User: A phenylalanine on a helix stands out in this site on a 3-hydroxyacyl-CoA dehydrogenase C-terminal domain-containing protein from Alveolata. How does my nanobody meet it?

Target: MGKTCSTSRDTPGFIANRILMPYINEAIFALYENVGTAEDIDKTMKLGTNVPMGPLTLADFVGLDTCLAIMNVLHNDLGDSKYRPCPLLVNYVNAGFLGRKSGRGFYEY

Starting nanobody: QVQLQESGGGLVQAGGSLRLSCAASGSISSNFAMTWYRQAPGKQREWVATMLNGIPFIYASSVEGRFTLSRDNAKNTVYLQMNSLKPEDTAVYYCNLYQDDVEYWGQGTQVTVSS

Modelled complex:
Amino acid sequence: MGKTCSTSRDTPGFIANRILMPYINEAIFALYENVGTAEDIDKTMKLGTNVPMGPLTLADFVGLDTCLAIMNVLHNDLGDSKYRPCPLLVNYVNAGFLGRKSGRGFYEY
Amino acid sequence: QVQLQESGGGLVQAGGSLRLSCAASGSISSNFAMTWYRQAPGKQREWVATMLNGIPFIYASSVEGRFTLSRDNAKNTVYLQMNSLKPEDTAVYYCNLYQDDVEYWGQGTQVTVSS
């Protein structure tokens, strides 16, 4: 057989999740640490990287509970505290601010 | 203006496969996001996967390794290949286009996975 048979780890999607979720989490840390507003953080990243939306908007599109779940999997699987979910993300999820699907996340919808 | 039309839904047994299509009429920017969501009756709409600028980018954990995004630029269409389907994948699947700070939604296509 000319290719590896795998359920998930050999796809571009797994690689993107492995990098993208920590990127989103760092944007949440920036918000948590008052580096800028949600809008400032998103605008800076859109302008700097030619993407259709910034990381906090993307988090709301994905769902904050989903983002938290993925960060927990990465944190547990990789065993390094750099993958810990931002406390702000945890607090938003506990408050029911889940993004687009709940009418409020980092933005109101 | 852009209009989106989903197709490819239907009834399938657990373990089976379906390919959903999201066809766009009108101009798609070179800088866009295409997202699939799903919604089961009585539940909140759930994110499934996002493609950024034509590149499959991120998937929900519940579908990773089973679902694959792809795009046919010539047909202005994004696909969601769904393999190893489970009863919990039963939902109406919606595509969403985000460009120029505007969202466009399709009408949805029903996927039913029988056990």

Expert: That is target Phe61. The binder's framework Tyr37 hydrogen-bonds to its backbone, while CDR3 residues Tyr98 and Glu103 rest against it. All structures and effects on binding here are computed, not measured.

User: Before I order N31K/I58H, is it predicted to hurt binding?

Expert: Yes, predicted binding suffers, so the start remains the running best. In CDR1, Asn31 hydrogen-bonds to the backbone of target Val51; in CDR2, Ile58 lies against target Leu20. The variant has no reliable placement, leaving its new contacts unknown.

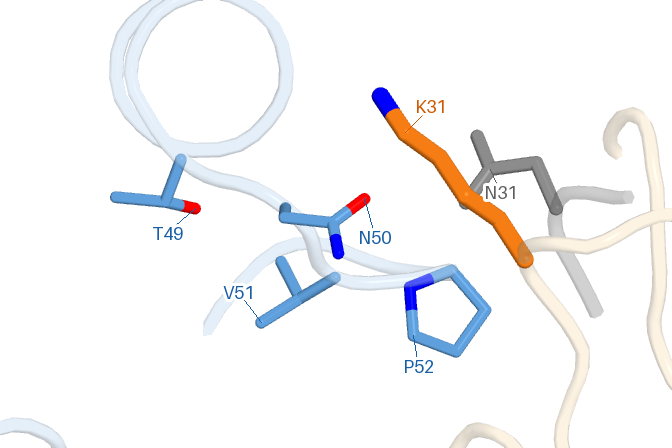
N31K is shown near target Thr49, Asn50, Val51 and Pro52, with the old side chain gray, the new orange and the target's residues blue. Dashes in these pictures mark polar contacts in a single prediction; the discussion ignores those that don't recur across predictions.

User: Does I58S/Y59L raise, lower or preserve binding?

Expert: It lowers predicted binding. Binder Ser58 trades hydrophobic contact with target Leu20 for a hydrogen bond to target Asn17, probably a poor exchange. Position 59 only grazes the target with either side chain.

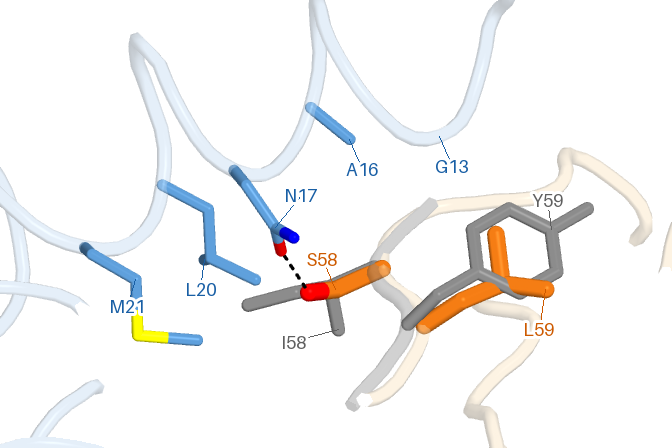
I58S/Y59L is shown with target Gly13, Ala16, Asn17, Leu20 and Met21.

User: Would you expect N96Y/E103Y to help engagement?

Expert: No, it is expected to hinder it. In CDR3, Asn96 skims target Phe61 and Glu103 forms a salt bridge with target Arg100. Tyrosine cannot supply that charge, which may matter, but the variant's pose is uncertain.

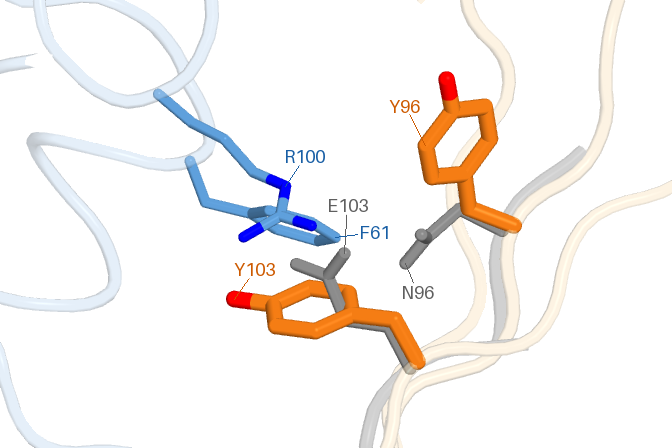
N96Y/E103Y appears beside target Phe61 and Arg100.

User: Is F57L/Y98H predicted to improve on the running best?

Expert: No, it is a predicted step backward. Binder His98 keeps tyrosine's contacts with target Pro52, Met53 and Phe61 and adds a hydrogen bond to the Pro52 backbone. In CDR2, Leu57 loses phenylalanine's contact with target Leu20. Either mutation could be responsible.

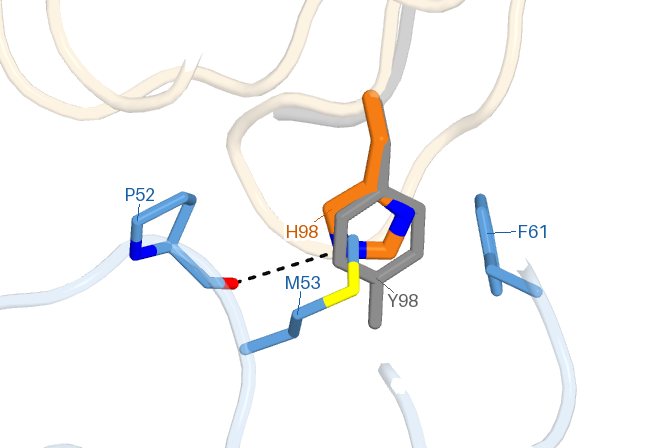
Y98H is shown with target Pro52, Met53 and Phe61.

User: Does L52K/F57L cost us anything?

Expert: Yes, some modelled binding is lost. In CDR2, Lys52 lies against target Val51 and Pro52, where leucine only brushes Pro52, and Leu57 retains contact with target Leu20. These contacts do not explain the decline.

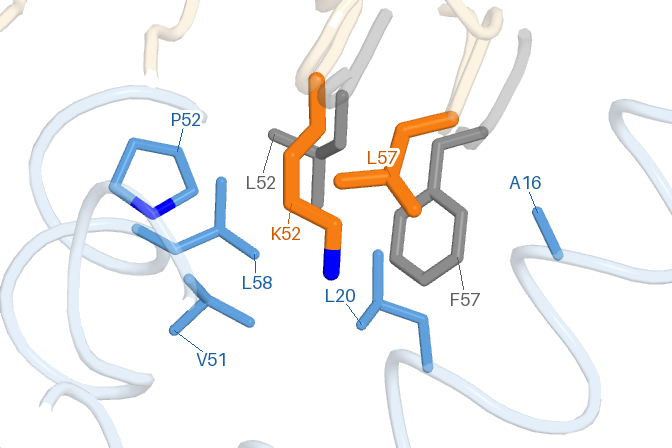
L52K/F57L appears with target Ala16, Leu20, Val51, Pro52 and Leu58.

User: Before I order F32I/P56L/Y59F, does it hurt binding?

Expert: No, it is predicted to help, and becomes the running best. Binder Leu56 reaches target Leu20, where proline has no steady contact, plausibly extending the hydrophobic interface. Position 59 goes from a light touch to a backbone hydrogen bond with target Asn17, while position 32 still skims target Pro52. Binder Ala33 and Asn53 also settle against that proline, and binder Ile58 against target Leu58. No single mutation can claim the gain.

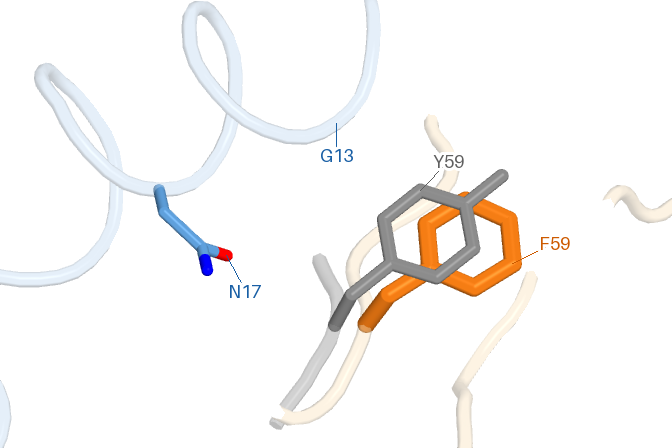
Y59F is shown beside target Gly13 and Asn17.

User: Does N53P/I58V/Y98E raise, lower or preserve binding?

Expert: It sharply lowers predicted binding, and no dependable pose emerges. In the running best, Asn53 meets target Pro52, Ile58 meets target Ala16, Leu20 and Leu58, and Tyr98 covers target Pro52, Met53 and Phe61. Smaller or charged replacements may suit these nonpolar surfaces poorly.

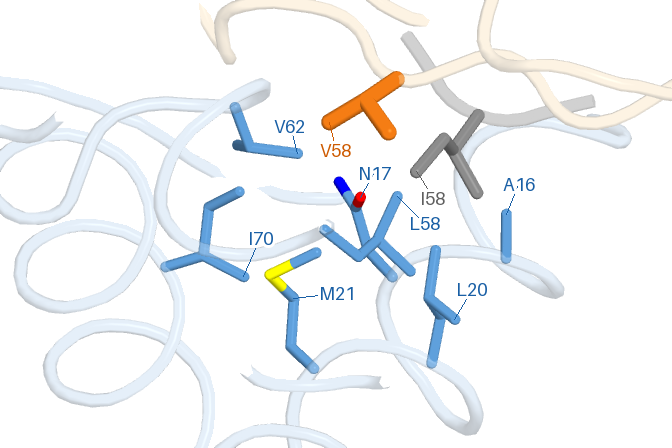
I58V appears with target residues including Ala16, Leu20, Met21 and Leu58.

User: Would you expect I58L/D101E to help engagement?

Expert: No, predicted engagement seems unaffected, and the running best stays. In CDR3, Glu101 preserves aspartate's salt bridge to target Lys46. The new leucine keeps only target Leu20 among isoleucine's partners, and binder Leu56 loses that same residue. Conserving charge and hydrophobicity may be enough.

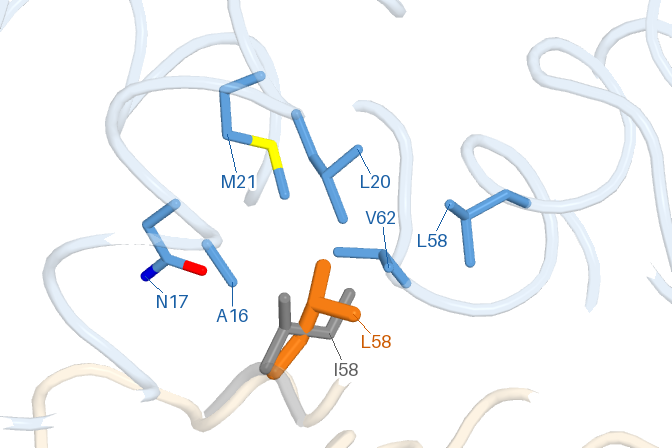
I58L is shown with target residues including Ala16, Leu20 and Leu58.

User: Is I32A/F59Y/E103D predicted to be an improvement?

Expert: No, a large step backward is predicted. Binder Asp103 keeps the salt bridge to target Arg100 but loses target Phe61, perhaps through shorter reach. Binder Tyr59 keeps its backbone bond and adds contact with target Gly13; position 32 stays marginal. Binder Leu56 and Ile58 lose target Leu20 and Leu58 respectively, so the damage may be distributed.

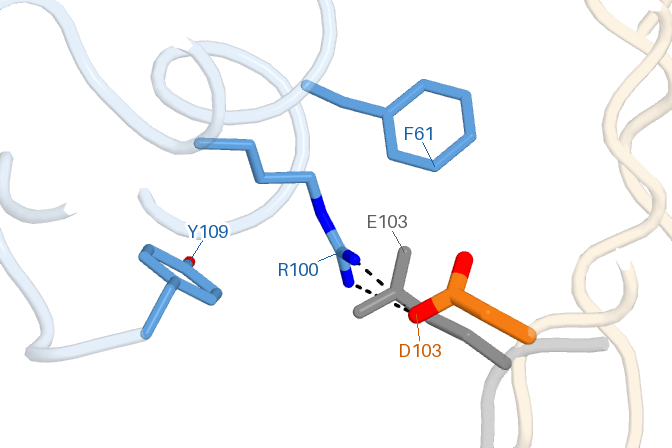
E103D appears beside target Phe61, Arg100 and Tyr109.

User: Does F57L/D101V cost us anything?

Expert: Yes, computed binding drops. Binder Leu57 rests on target Pro12, which phenylalanine only grazes, but Val101 cannot keep aspartate's salt bridge to target Lys46. The lost charge pair is a likely cause.

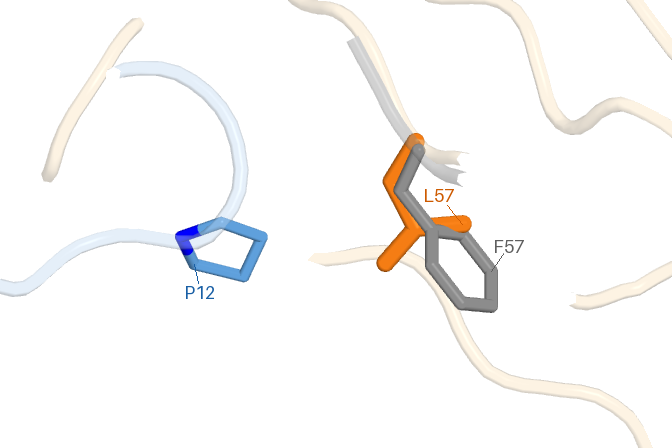
F57L is shown next to target Pro12.

User: Before L52S/Y98L goes on the order sheet, does it hurt?

Expert: Yes, predicted binding suffers. Binder Leu98 keeps target Met53 but gives up Pro52 and Phe61, suggesting that a broad ring spans this patch better. Binder Ser52 sits closer to target Pro52 and framework Trp47 gains target Phe61, apparently without compensating.

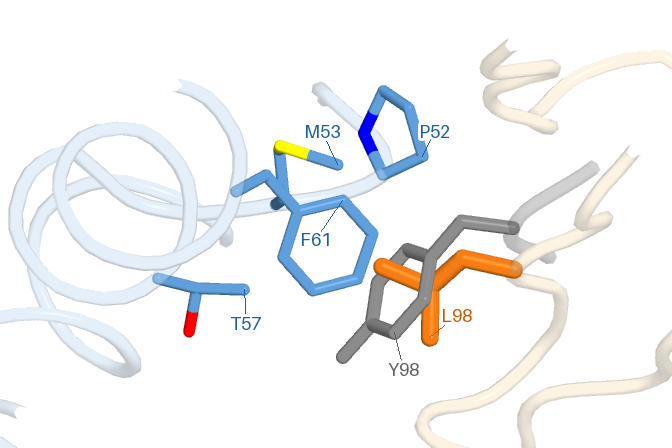
Y98L appears with target Pro52, Met53, Thr57 and Phe61.

User: Does G54E/F59H raise, lower or preserve binding?

Expert: It raises predicted binding and becomes the running best. Binder His59 retains the backbone bond to target Asn17 and now nestles against it and Gly13; a compact polar ring may suit that spot. Position 54 has no lasting contact before or after, though it could act indirectly. Binder Phe57 and Ile58 gain target Gly13 and Asn17 respectively, while binder Asn53 and Glu64 lose contacts.

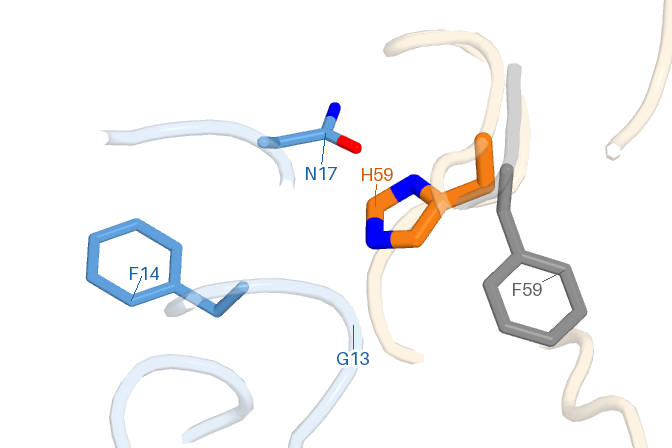
F59H is shown with target Gly13, Phe14 and Asn17.

User: Would you expect N31I/L52A/Y98D to help engagement?

Expert: No, it is expected to hinder it severely. All three original residues touch target Pro52, and Asn31 also bonds to the backbone of target Val51. Trimming leucine and putting a carboxylate by nonpolar residues could both hurt, but the variant cannot be placed reliably.

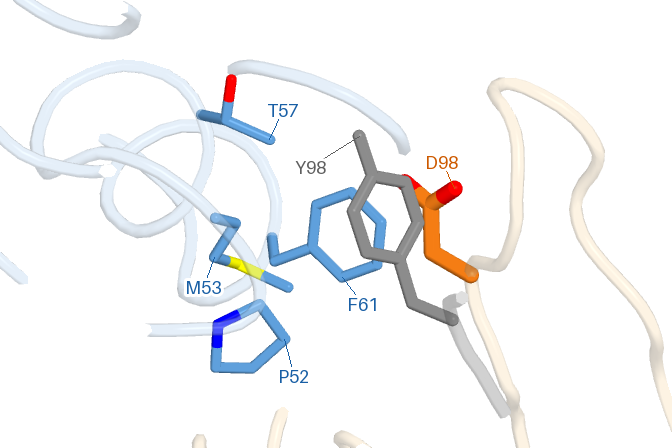
Y98D is laid onto the earlier pose, beside target Pro52, Met53, Thr57 and Phe61.

User: Is L52G/Y98R predicted to improve on the running best?

Expert: No, it is a major predicted setback, with no trustworthy pose. Glycine removes the side chain touching target Pro52, and arginine replaces the ring covering target Pro52, Met53 and Phe61. That patch may disfavor either charge, though no variant isolates this.

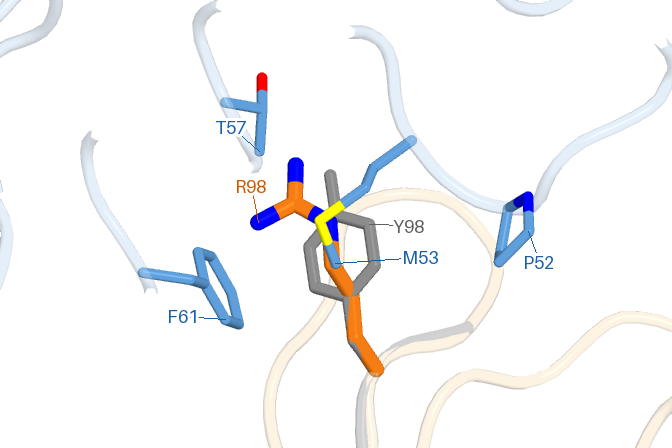
Y98R is overlaid on the earlier pose, with target Pro52, Met53, Thr57 and Phe61.

User: Does I32V/F57A cost us anything?

Expert: No, it gains predicted binding and becomes the running best. Binder Val32 skims target Pro52 as isoleucine does, and Ala57 only brushes target Gly13, where phenylalanine presses against it. Binder His59 gains a further hydrogen bond to target Asn17, while Asn31 loses its bond to target Val51. Less bulk may let CDR2 settle, but the cause is unclear.

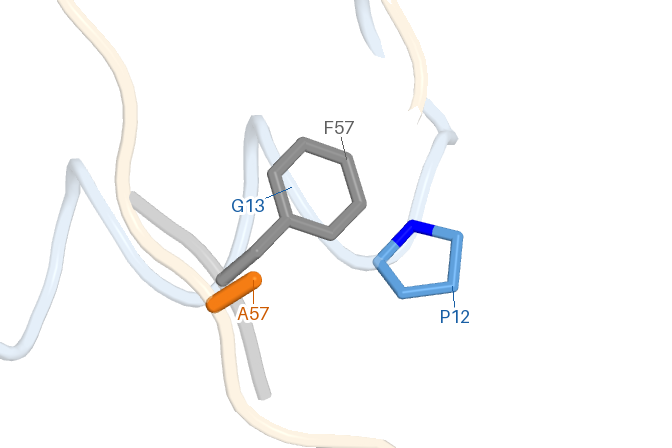
F57A appears beside target Pro12 and Gly13.

User: Before I order I58R/Y98R, does it hurt binding?

Expert: Yes, modelled binding suffers, and the nanobody adopts a different pose. Binder Arg58 leaves the patch around target Leu20 for target Phe97, the Gly105 backbone and a salt bridge with Glu108. Binder Arg98 leaves the patch around target Phe61 for target Asn94. The original nonpolar surfaces probably accommodate arginine poorly.

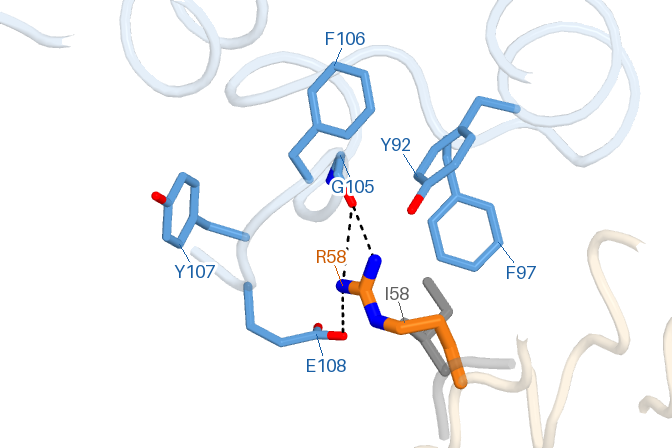
I58R is shown with the old binder laid onto the new pose, near target residues including Phe97, Gly105 and Glu108.

User: Does V32A/T50M/E103K raise, lower or preserve binding?

Expert: It greatly lowers predicted binding, leaving the pose unresolved. Binder Val32 is peripheral, Thr50 in CDR2 touches target Leu58, and Glu103 pairs with target Arg100. Methionine might crowd the leucine, and lysine might repel the arginine.

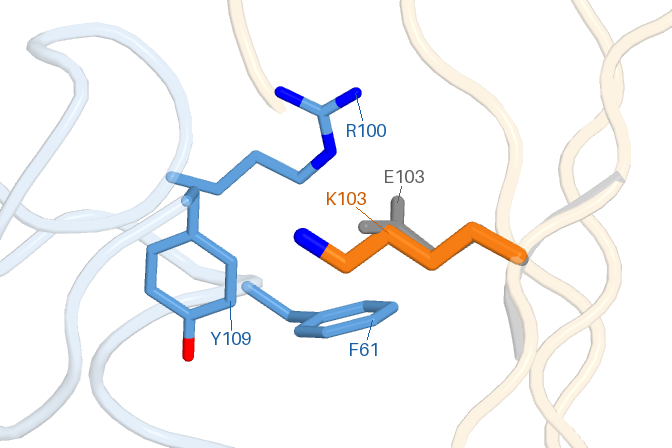
E103K is laid onto the earlier pose, beside target Phe61, Arg100 and Tyr109.

User: Would you expect N31Q/Y98H to help engagement?

Expert: No, it is predicted to hinder it. Binder Gln31 exchanges contact with target Pro52 for a hydrogen bond to target Asn50. Binder His98 keeps target Met53 and Phe61 but loses Pro52 and Thr57, and binder His59 loses its extra bond to target Asn17. Reduced coverage of the proline may contribute.

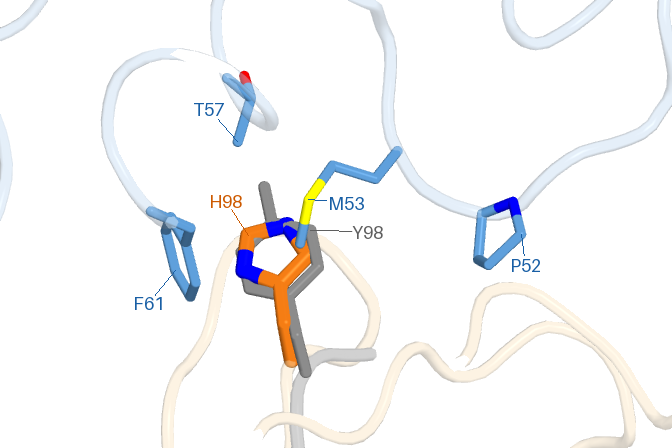
Y98H appears with target Pro52, Met53, Thr57 and Phe61.

User: Which design comes out best overall?

Expert: The one carrying F32V/G54E/P56L/F57A/Y59H relative to the start. Its predicted binding is far better, and its interface is modelled with confidence.

Its sequence: QVQLQESGGGLVQAGGSLRLSCAASGSISSNVAMTWYRQAPGKQREWVATMLNEILAIHASSVEGRFTLSRDNAKNTVYLQMNSLKPEDTAVYYCNLYQDDVEYWGQGTQVTVSS

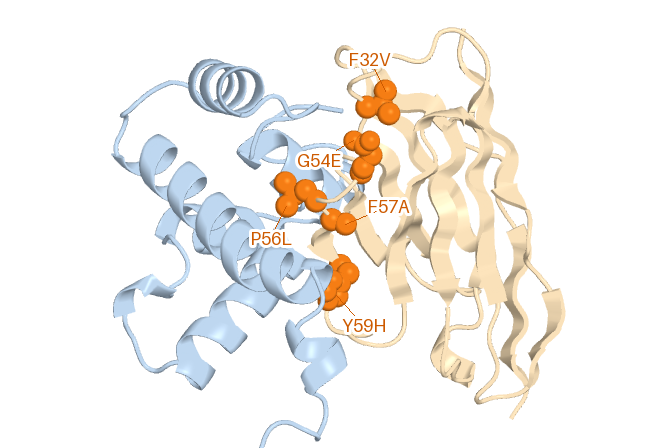
The whole complex shows the target in pale blue and the binder in pale orange, with side chains that differ from the start as orange spheres.

User: What does this target want from a binder?

Expert: The predictions favor covering two largely nonpolar patches. Binder Tyr98 spans target Pro52, Met53, Thr57 and Phe61, with binder Leu52 alongside. Binder Leu56 and Ile58 cover the area around target Leu20, and leucine seems tolerated at binder position 58. Framework Tyr37 bonds to the backbone of target Phe61, and Trp47 rests on target Val62 and Thr66, though neither is varied.

Around these, the predictions favor histidine at 59 facing target Asn17, either acidic residue at 101 for target Lys46, and glutamate at 103 reaching both target Arg100 and Phe61. Alanine suffices at 57.

They disfavor charged or smaller side chains at binder positions 52 and 98, polar ones at 58, and removing either acid. Because every variant combines mutations, these individual preferences remain inferences.